# Mutating a nanobody against a DUF3006 protein

A phenylalanine projects from a helix of the target, a DUF3006 domain-containing protein from Atopobiaceae, and the starting nanobody surrounds it with framework and CDR3 side chains. CDR1 and CDR2 reach toward a neighbouring polar surface.

Target: MTAIVDRIEDNNIAVLEINGGEKFLDVPLSELPEGTSQGDVLTHTASGWQRDAAATNKRSLEILSLFNKLFKRD

Starting binder: QVQLQESGGGLVQPGGSLRLSCAASGFTFSHYDMYWVRQAPEKGLEWVSTINGGGSDTFYKDSVKGRFTVSRDNAKNTLYLQMNSLKPEDAAQYYCARESPPGEHGDLEIYRGQGTQVTVSS

Modelled complex:
Amino acid sequence: MTAIVDRIEDNNIAVLEINGGEKFLDVPLSELPEGTSQGDVLTHTASGWQRDAAATNKRSLEILSLFNKLFKRD
Amino acid sequence: QVQLQESGGGLVQPGGSLRLSCAASGFTFSHYDMYWVRQAPEKGLEWVSTINGGGSDTFYKDSVKGRFTVSRDNAKNTLYLQMNSLKPEDAAQYYCARESPPGEHGDLEIYRGQGTQVTVSS
Repeated sequence: MTAIVDRIEDNNIAVLEINGGEKFLDVPLSELPEGTSQGDVLTHTASGWQRDAAATNKRSLEILSLFNKLFKRD
Repeated sequence: QVQLQESGGGLVQPGGSLRLSCAASGFTFSHYDMYWVRQAPEKGLEWVSTINGGGSDTFYKDSVKGRFTVSRDNAKNTLYLQMNSLKPEDAAQYYCARESPPGEHGDLEIYRGQGTQVTVSS
């Protein structure tokens, strides 16, 4: 199961987006790998949540579409 | 309010080095992945680098691997890009950026600074 860290709230709860936004999970930050932050892609394994570096790298390219919206609006 | 301000750009010769900085305020810096993106008139927008909130995971566009190093100092709320062995094709306006979470309004947004210019010429 793959998730994106949508945000981390002040009470140290990470809100995880599942299946492109169909579902959100609240997971204590203590149950996630140290250093987990908004924008990370996670994979749930038998040993718990792990950062998926390859998926996070691939997701980085999506930042370009957001930049294009800003430049066109300016 | 979220604020990002890039600095450290300038004119360098091919093979030279620059260190870019991005000062952040208005949010918990360590909770967010940060991005470097550049724009040049002939190439358009290119993703350059990503660093996760804790600083342990770094990612680079293939053409800059081995030459550029992204880092962050979460105690100073500052993101860095060390650029070595600069080439003419690296000339661009460089932006640091952070995503806005999509949850509350459903629309994904981005926060970026005004950018800093890197010029590479002999």

All structures and binding effects here are computed, and none of these binders was made or assayed. Numbering runs sequentially along each chain, not by an antibody scheme. Every mutation is in the binder, and each mutant is compared with the parent, the best design so far.

## 1. L108→R

Q: How does L108→R compare with the parent in predicted affinity?

A: It far outperforms the parent and takes its place. Leucine in CDR3 rests against target L66. Arginine keeps that contact and adds a salt bridge to target E62, which probably outweighs its closeness to the target's positive R59. Binder E99 loses contact with target I63.

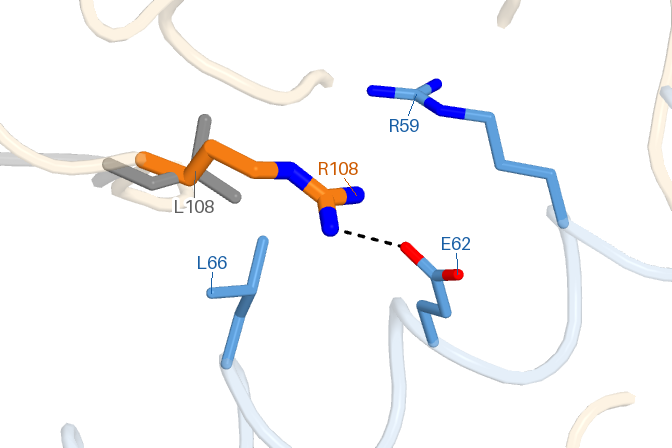
L108→R, with the old side chain gray, the new one orange, and target R59, E62 and L66 blue. Dashes in these pictures mark polar contacts in a single prediction; the text follows the consensus of the predictions, so the two can differ.

## 2. R108→I

Q: What would you anticipate for binding after R108→I?

A: A steep predicted decline. The mutant has no reliable modelled pose. Isoleucine cannot replace arginine's salt bridge to target E62, which may explain the loss. R108 stays.

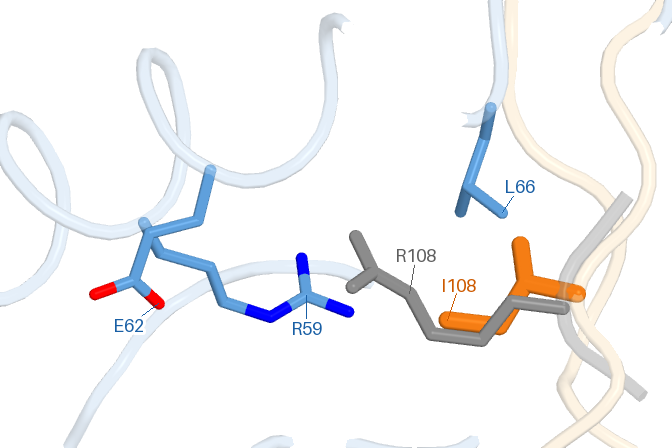
R108→I beside target R59, E62 and L66.

## 3. G54→L

Q: Is G54→L worth synthesizing for tighter binding?

A: No, it is predicted to bind worse. This CDR2 glycine makes a backbone hydrogen bond with target G35. Leucine merely touches G35, apparently a poor exchange.

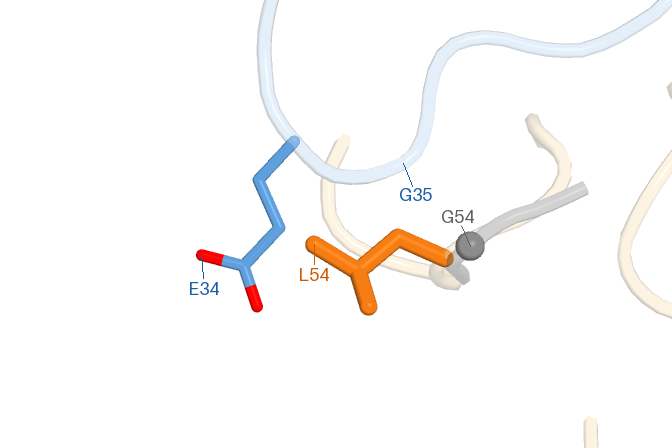
G54→L near target E34 and G35.

## 4. G54→T

Q: If we make G54→T, do we lose affinity?

A: Yes, predicted affinity falls. Threonine is smaller and more polar than leucine, yet it too trades the backbone bond to target G35 for simple contact. The turn may need a backbone shape that glycine adopts more easily, and G54 is kept.

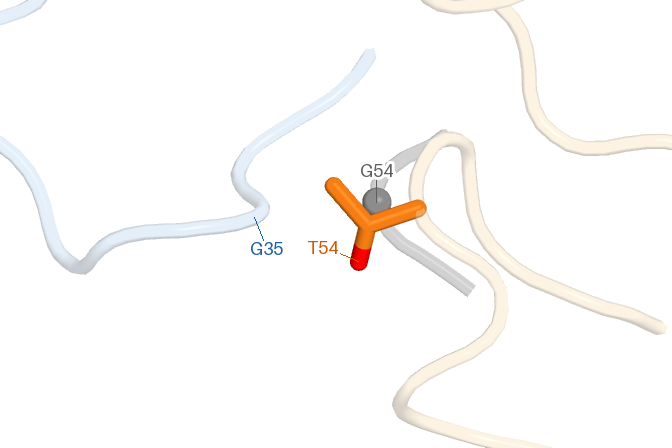
G54→T next to target G35.

## 5. T50→N

Q: Is T50→N favourable or unfavourable for binding?

A: Strongly unfavourable, by prediction. Threonine in CDR2 hydrogen-bonds to target S60. Asparagine is also polar, but its longer reach may not fit. With no dependable model of the complex, that remains a guess.

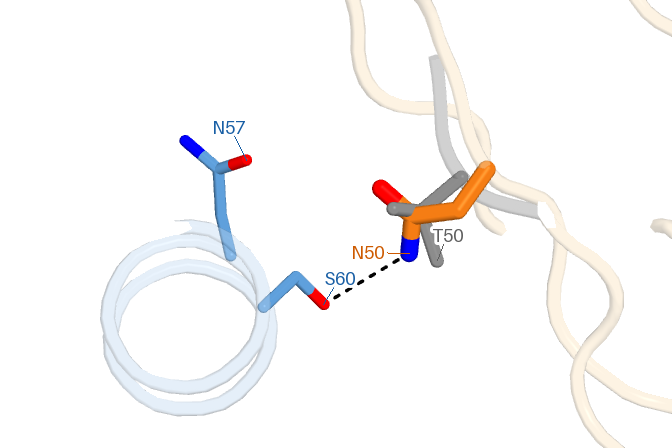
T50→N with target N57 and S60.

## 6. N52→Y

Q: Will the target be bound less tightly after N52→Y?

A: Yes, far less tightly in the prediction. Asparagine in CDR2 hydrogen-bonds to the backbone of target G35. The mutant cannot be placed with confidence, perhaps because a ring crowds this close approach.

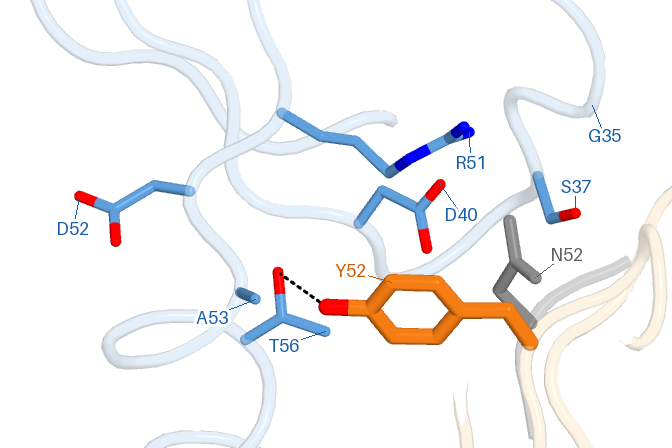
N52→Y among target residues including G35, S37, D40 and R51.

## 7. D33→Q

Q: How does the D33→Q mutant measure up to the parent?

A: Its predicted affinity falls short. Aspartate in CDR1 hydrogen-bonds to target S37 and the backbones of Q38 and D40, despite D40's like charge. Glutamine keeps the Q38 bond and bonds to target D40's side chain and G39's backbone, but loses S37. Relieving the repulsion seemingly does not repay the rearrangement.

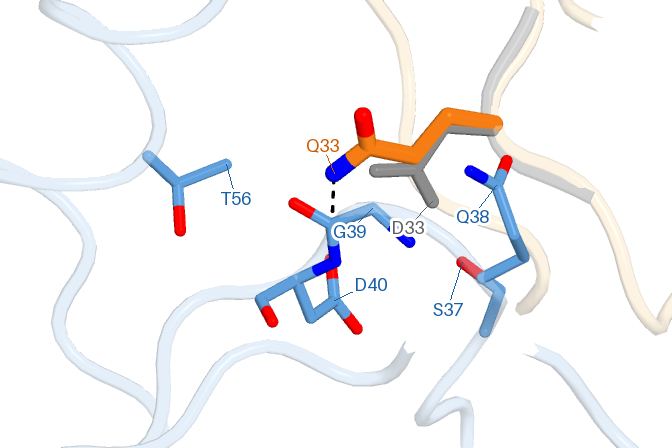
D33→Q with target S37, Q38, G39 and D40.

## 8. D33→W

Q: What outcome would you expect from D33→W?

A: A large decline in predicted binding. No convincing bound arrangement emerges. Tryptophan is probably too bulky for the space aspartate occupies against target S37 through D40.

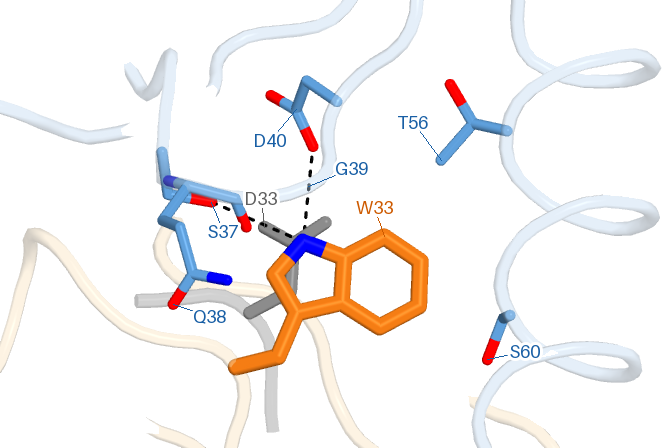
D33→W beside target S37 through D40, T56 and S60.

## 9. A97→D

Q: If the goal is tighter binding, is A97→D worth making?

A: No, it is expected to bind much worse. Alanine at the base of CDR3 lies against target F67, the projecting phenylalanine. The mutant's pose is uncertain, but burying a charge beside that nonpolar ring would likely be costly.

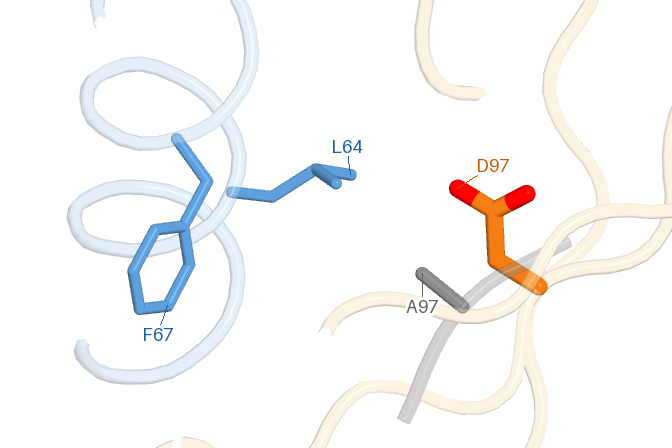
A97→D near target L64 and F67.

## 10. N52→K

Q: Does N52→K cost affinity?

A: Yes, computed affinity falls sharply. Like tyrosine, lysine yields no trustworthy pose. Both results suggest that a short side chain suits the approach to target G35's backbone.

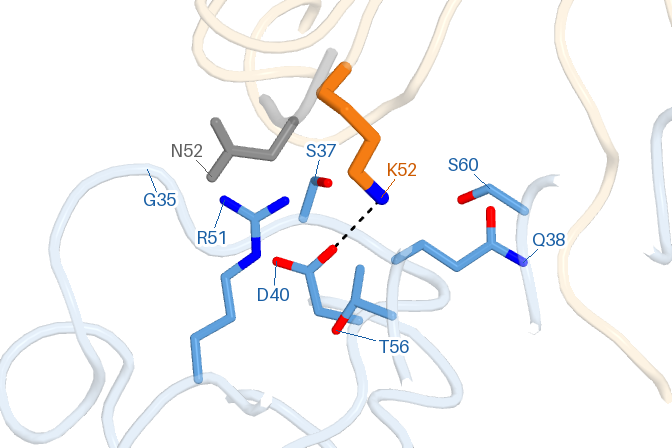
N52→K among target residues including G35, S37, D40 and R51.

## 11. D57→I

Q: Does D57→I count as favourable or unfavourable?

A: It is predicted to be very unfavourable. Aspartate in CDR2 forms a salt bridge with target R51, whereas isoleucine only leans on it. The hydrogen bonds from binder S56 to target R51 and binder G54 to target G35 also vanish, so the bridge may steady the whole loop.

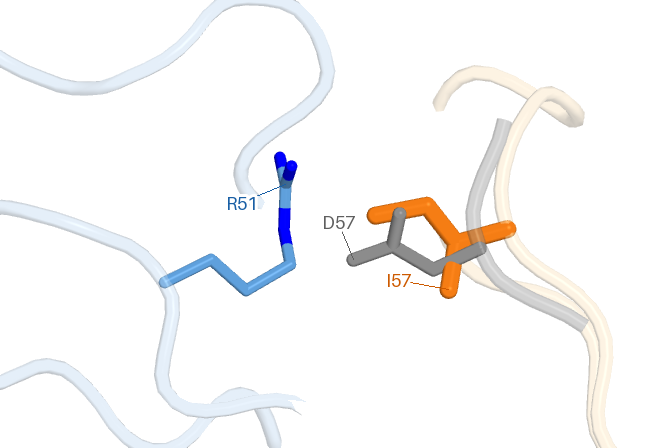
D57→I facing target R51.

## 12. D33→M

Q: Is the target held less tightly after D33→M?

A: No, about equally tightly, as modelled. Methionine keeps the backbone bond to target Q38 and loses the bonds to S37 and D40. Packing against target D40 and T56, with no charge of its own, may compensate. The parent retains D33.

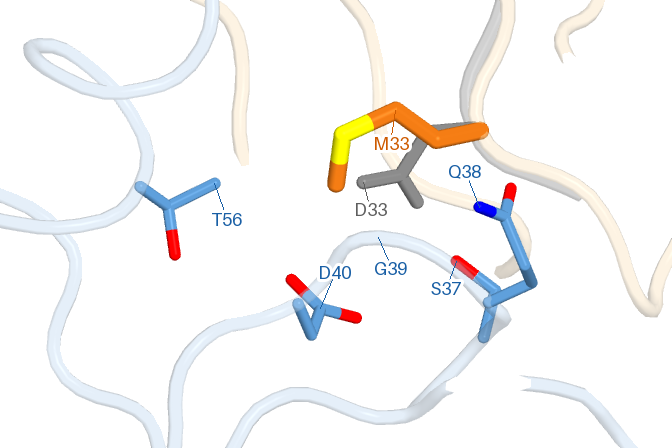
D33→M with target S37 through D40 and T56.

## 13. P102→G

Q: How does P102→G compare with the parent in affinity?

A: It is predicted to outperform the parent, and is carried forward with R108. Proline in CDR3 only grazes target D6, while glycine hydrogen-bonds to it through the backbone. Glycine offers flexibility and an amide hydrogen that proline lacks, which may help the loop settle. Binder S100 also gains a backbone bond to target Q38, and binder E99 meets target I63 and L66.

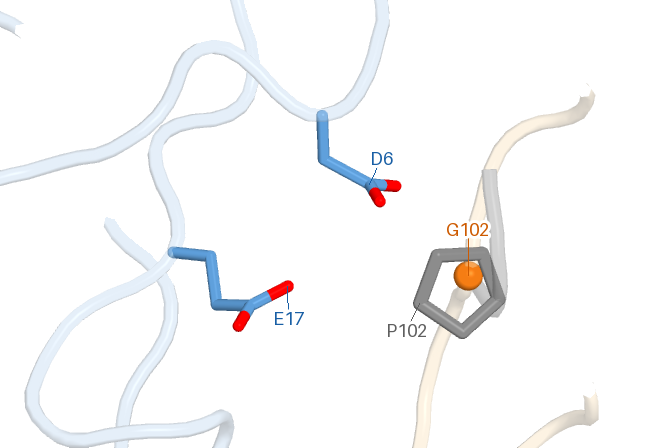
P102→G near target D6 and E17.

## 14. D33→N

Q: If you tried D33→N, what would you anticipate?

A: Essentially no change in predicted binding. Asparagine, nearly the same shape, preserves the bonds to target S37 and Q38, and bonds to D40's side chain instead of its backbone. The negative charge thus appears dispensable, though D33 stays.

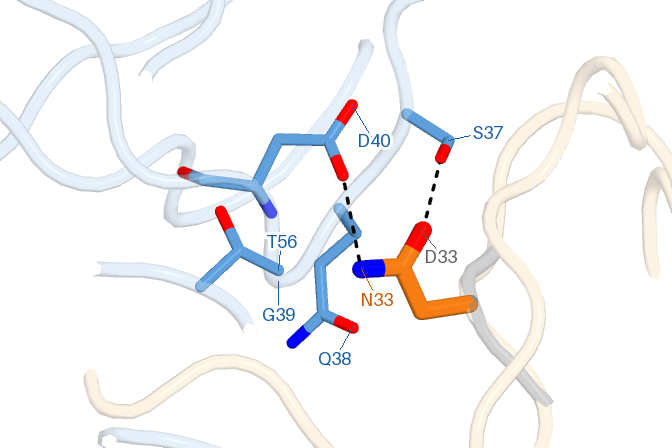
D33→N beside target S37, Q38, G39 and D40.

## 15. E109→S

Q: Would E109→S be worth synthesizing for a tighter binder?

A: Yes, likely so: predicted binding improves, and this mutant becomes the parent. Either side chain at this CDR3 position only brushes target L66, so direct contacts do not explain the gain. The effect may be indirect. Binder E99 shifts from target I63 and L66 to hydrogen-bond with Q38, binder S100 loses its bond there, and binder R108's salt bridge to target E62 reappears in the model.

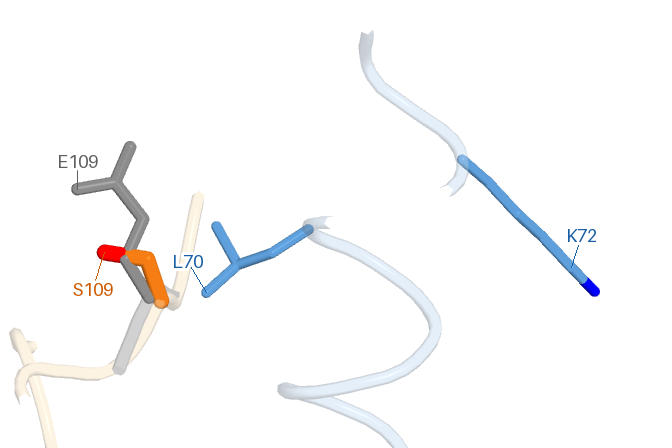
E109→S with target L70 and K72.

## 16. D33→R

Q: Do we give up affinity with D33→R?

A: Yes, predicted affinity drops greatly. Arginine gains a salt bridge to target D40 but loses the bonds to S37 and D40's backbone. Binder W47 and T50 also release target S60, and binder N52 releases target D40. Fitting the long side chain seems to disturb its neighbours more than the charge pairing helps.

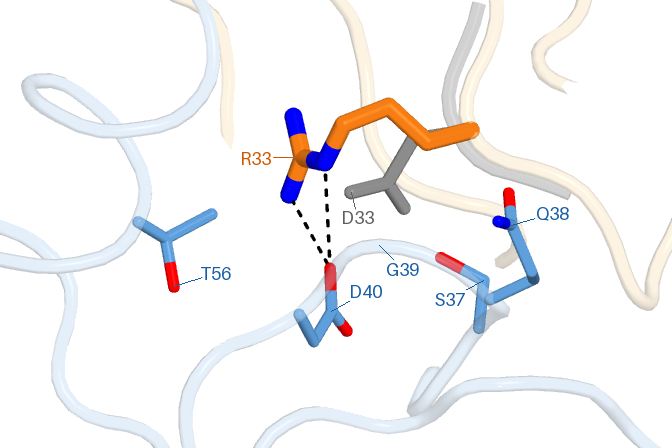
D33→R against target S37 through D40 and T56.

## 17. G106→D

Q: Is G106→D favourable or unfavourable for binding?

A: Neither; the prediction looks neutral. Neither residue at this CDR3 position touches the target consistently. Elsewhere, binder E99 lets go of target Q38, while binder I110 and R112 gain hydrogen bonds to the target's backbone, changes that may offset each other. G106 stays.

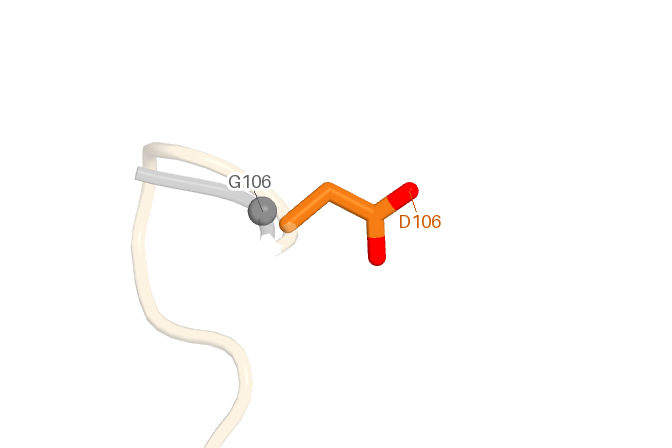
G106→D, with no target residue near enough to draw.

## What this target wants

The best design carries L108→R + P102→G + E109→S. It is predicted to bind far better than the start, with a confidently modelled interface.

Final binder: QVQLQESGGGLVQPGGSLRLSCAASGFTFSHYDMYWVRQAPEKGLEWVSTINGGGSDTFYKDSVKGRFTVSRDNAKNTLYLQMNSLKPEDAAQYYCARESPGGEHGDRSIYRGQGTQVTVSS

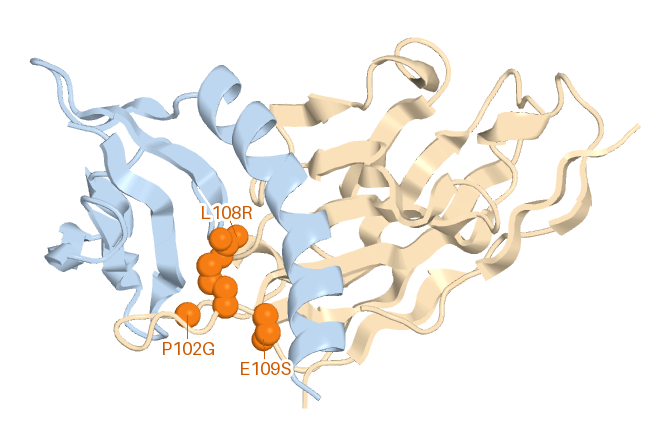
The final complex, with the target pale blue, the binder pale orange, and side chains that differ from the start as orange spheres.

Along the target's helix, the predictions favour a nonpolar cover. Binder V37, L45, W47 and I110 lie over the patch around target L64 and F67, and aspartate at nearby binder position 97 is best avoided. Charges appear useful where they meet a partner without crowding: binder R108 with target E62, binder D57 with target R51, and binder E99 with target R59.

Around target G35 through D40 and S60, the predictions favour compact hydrogen-bonding residues in the binder: T50, N52 and G54, with aspartate or asparagine at 33. Methionine is tolerated at 33, but avoid glutamine and especially tryptophan or arginine. Every larger residue tried at 50, 52 or 54 lowers predicted binding.

In CDR3, the predictions favour glycine at 102 and serine at 109, probably because they help the loop position its other contacts.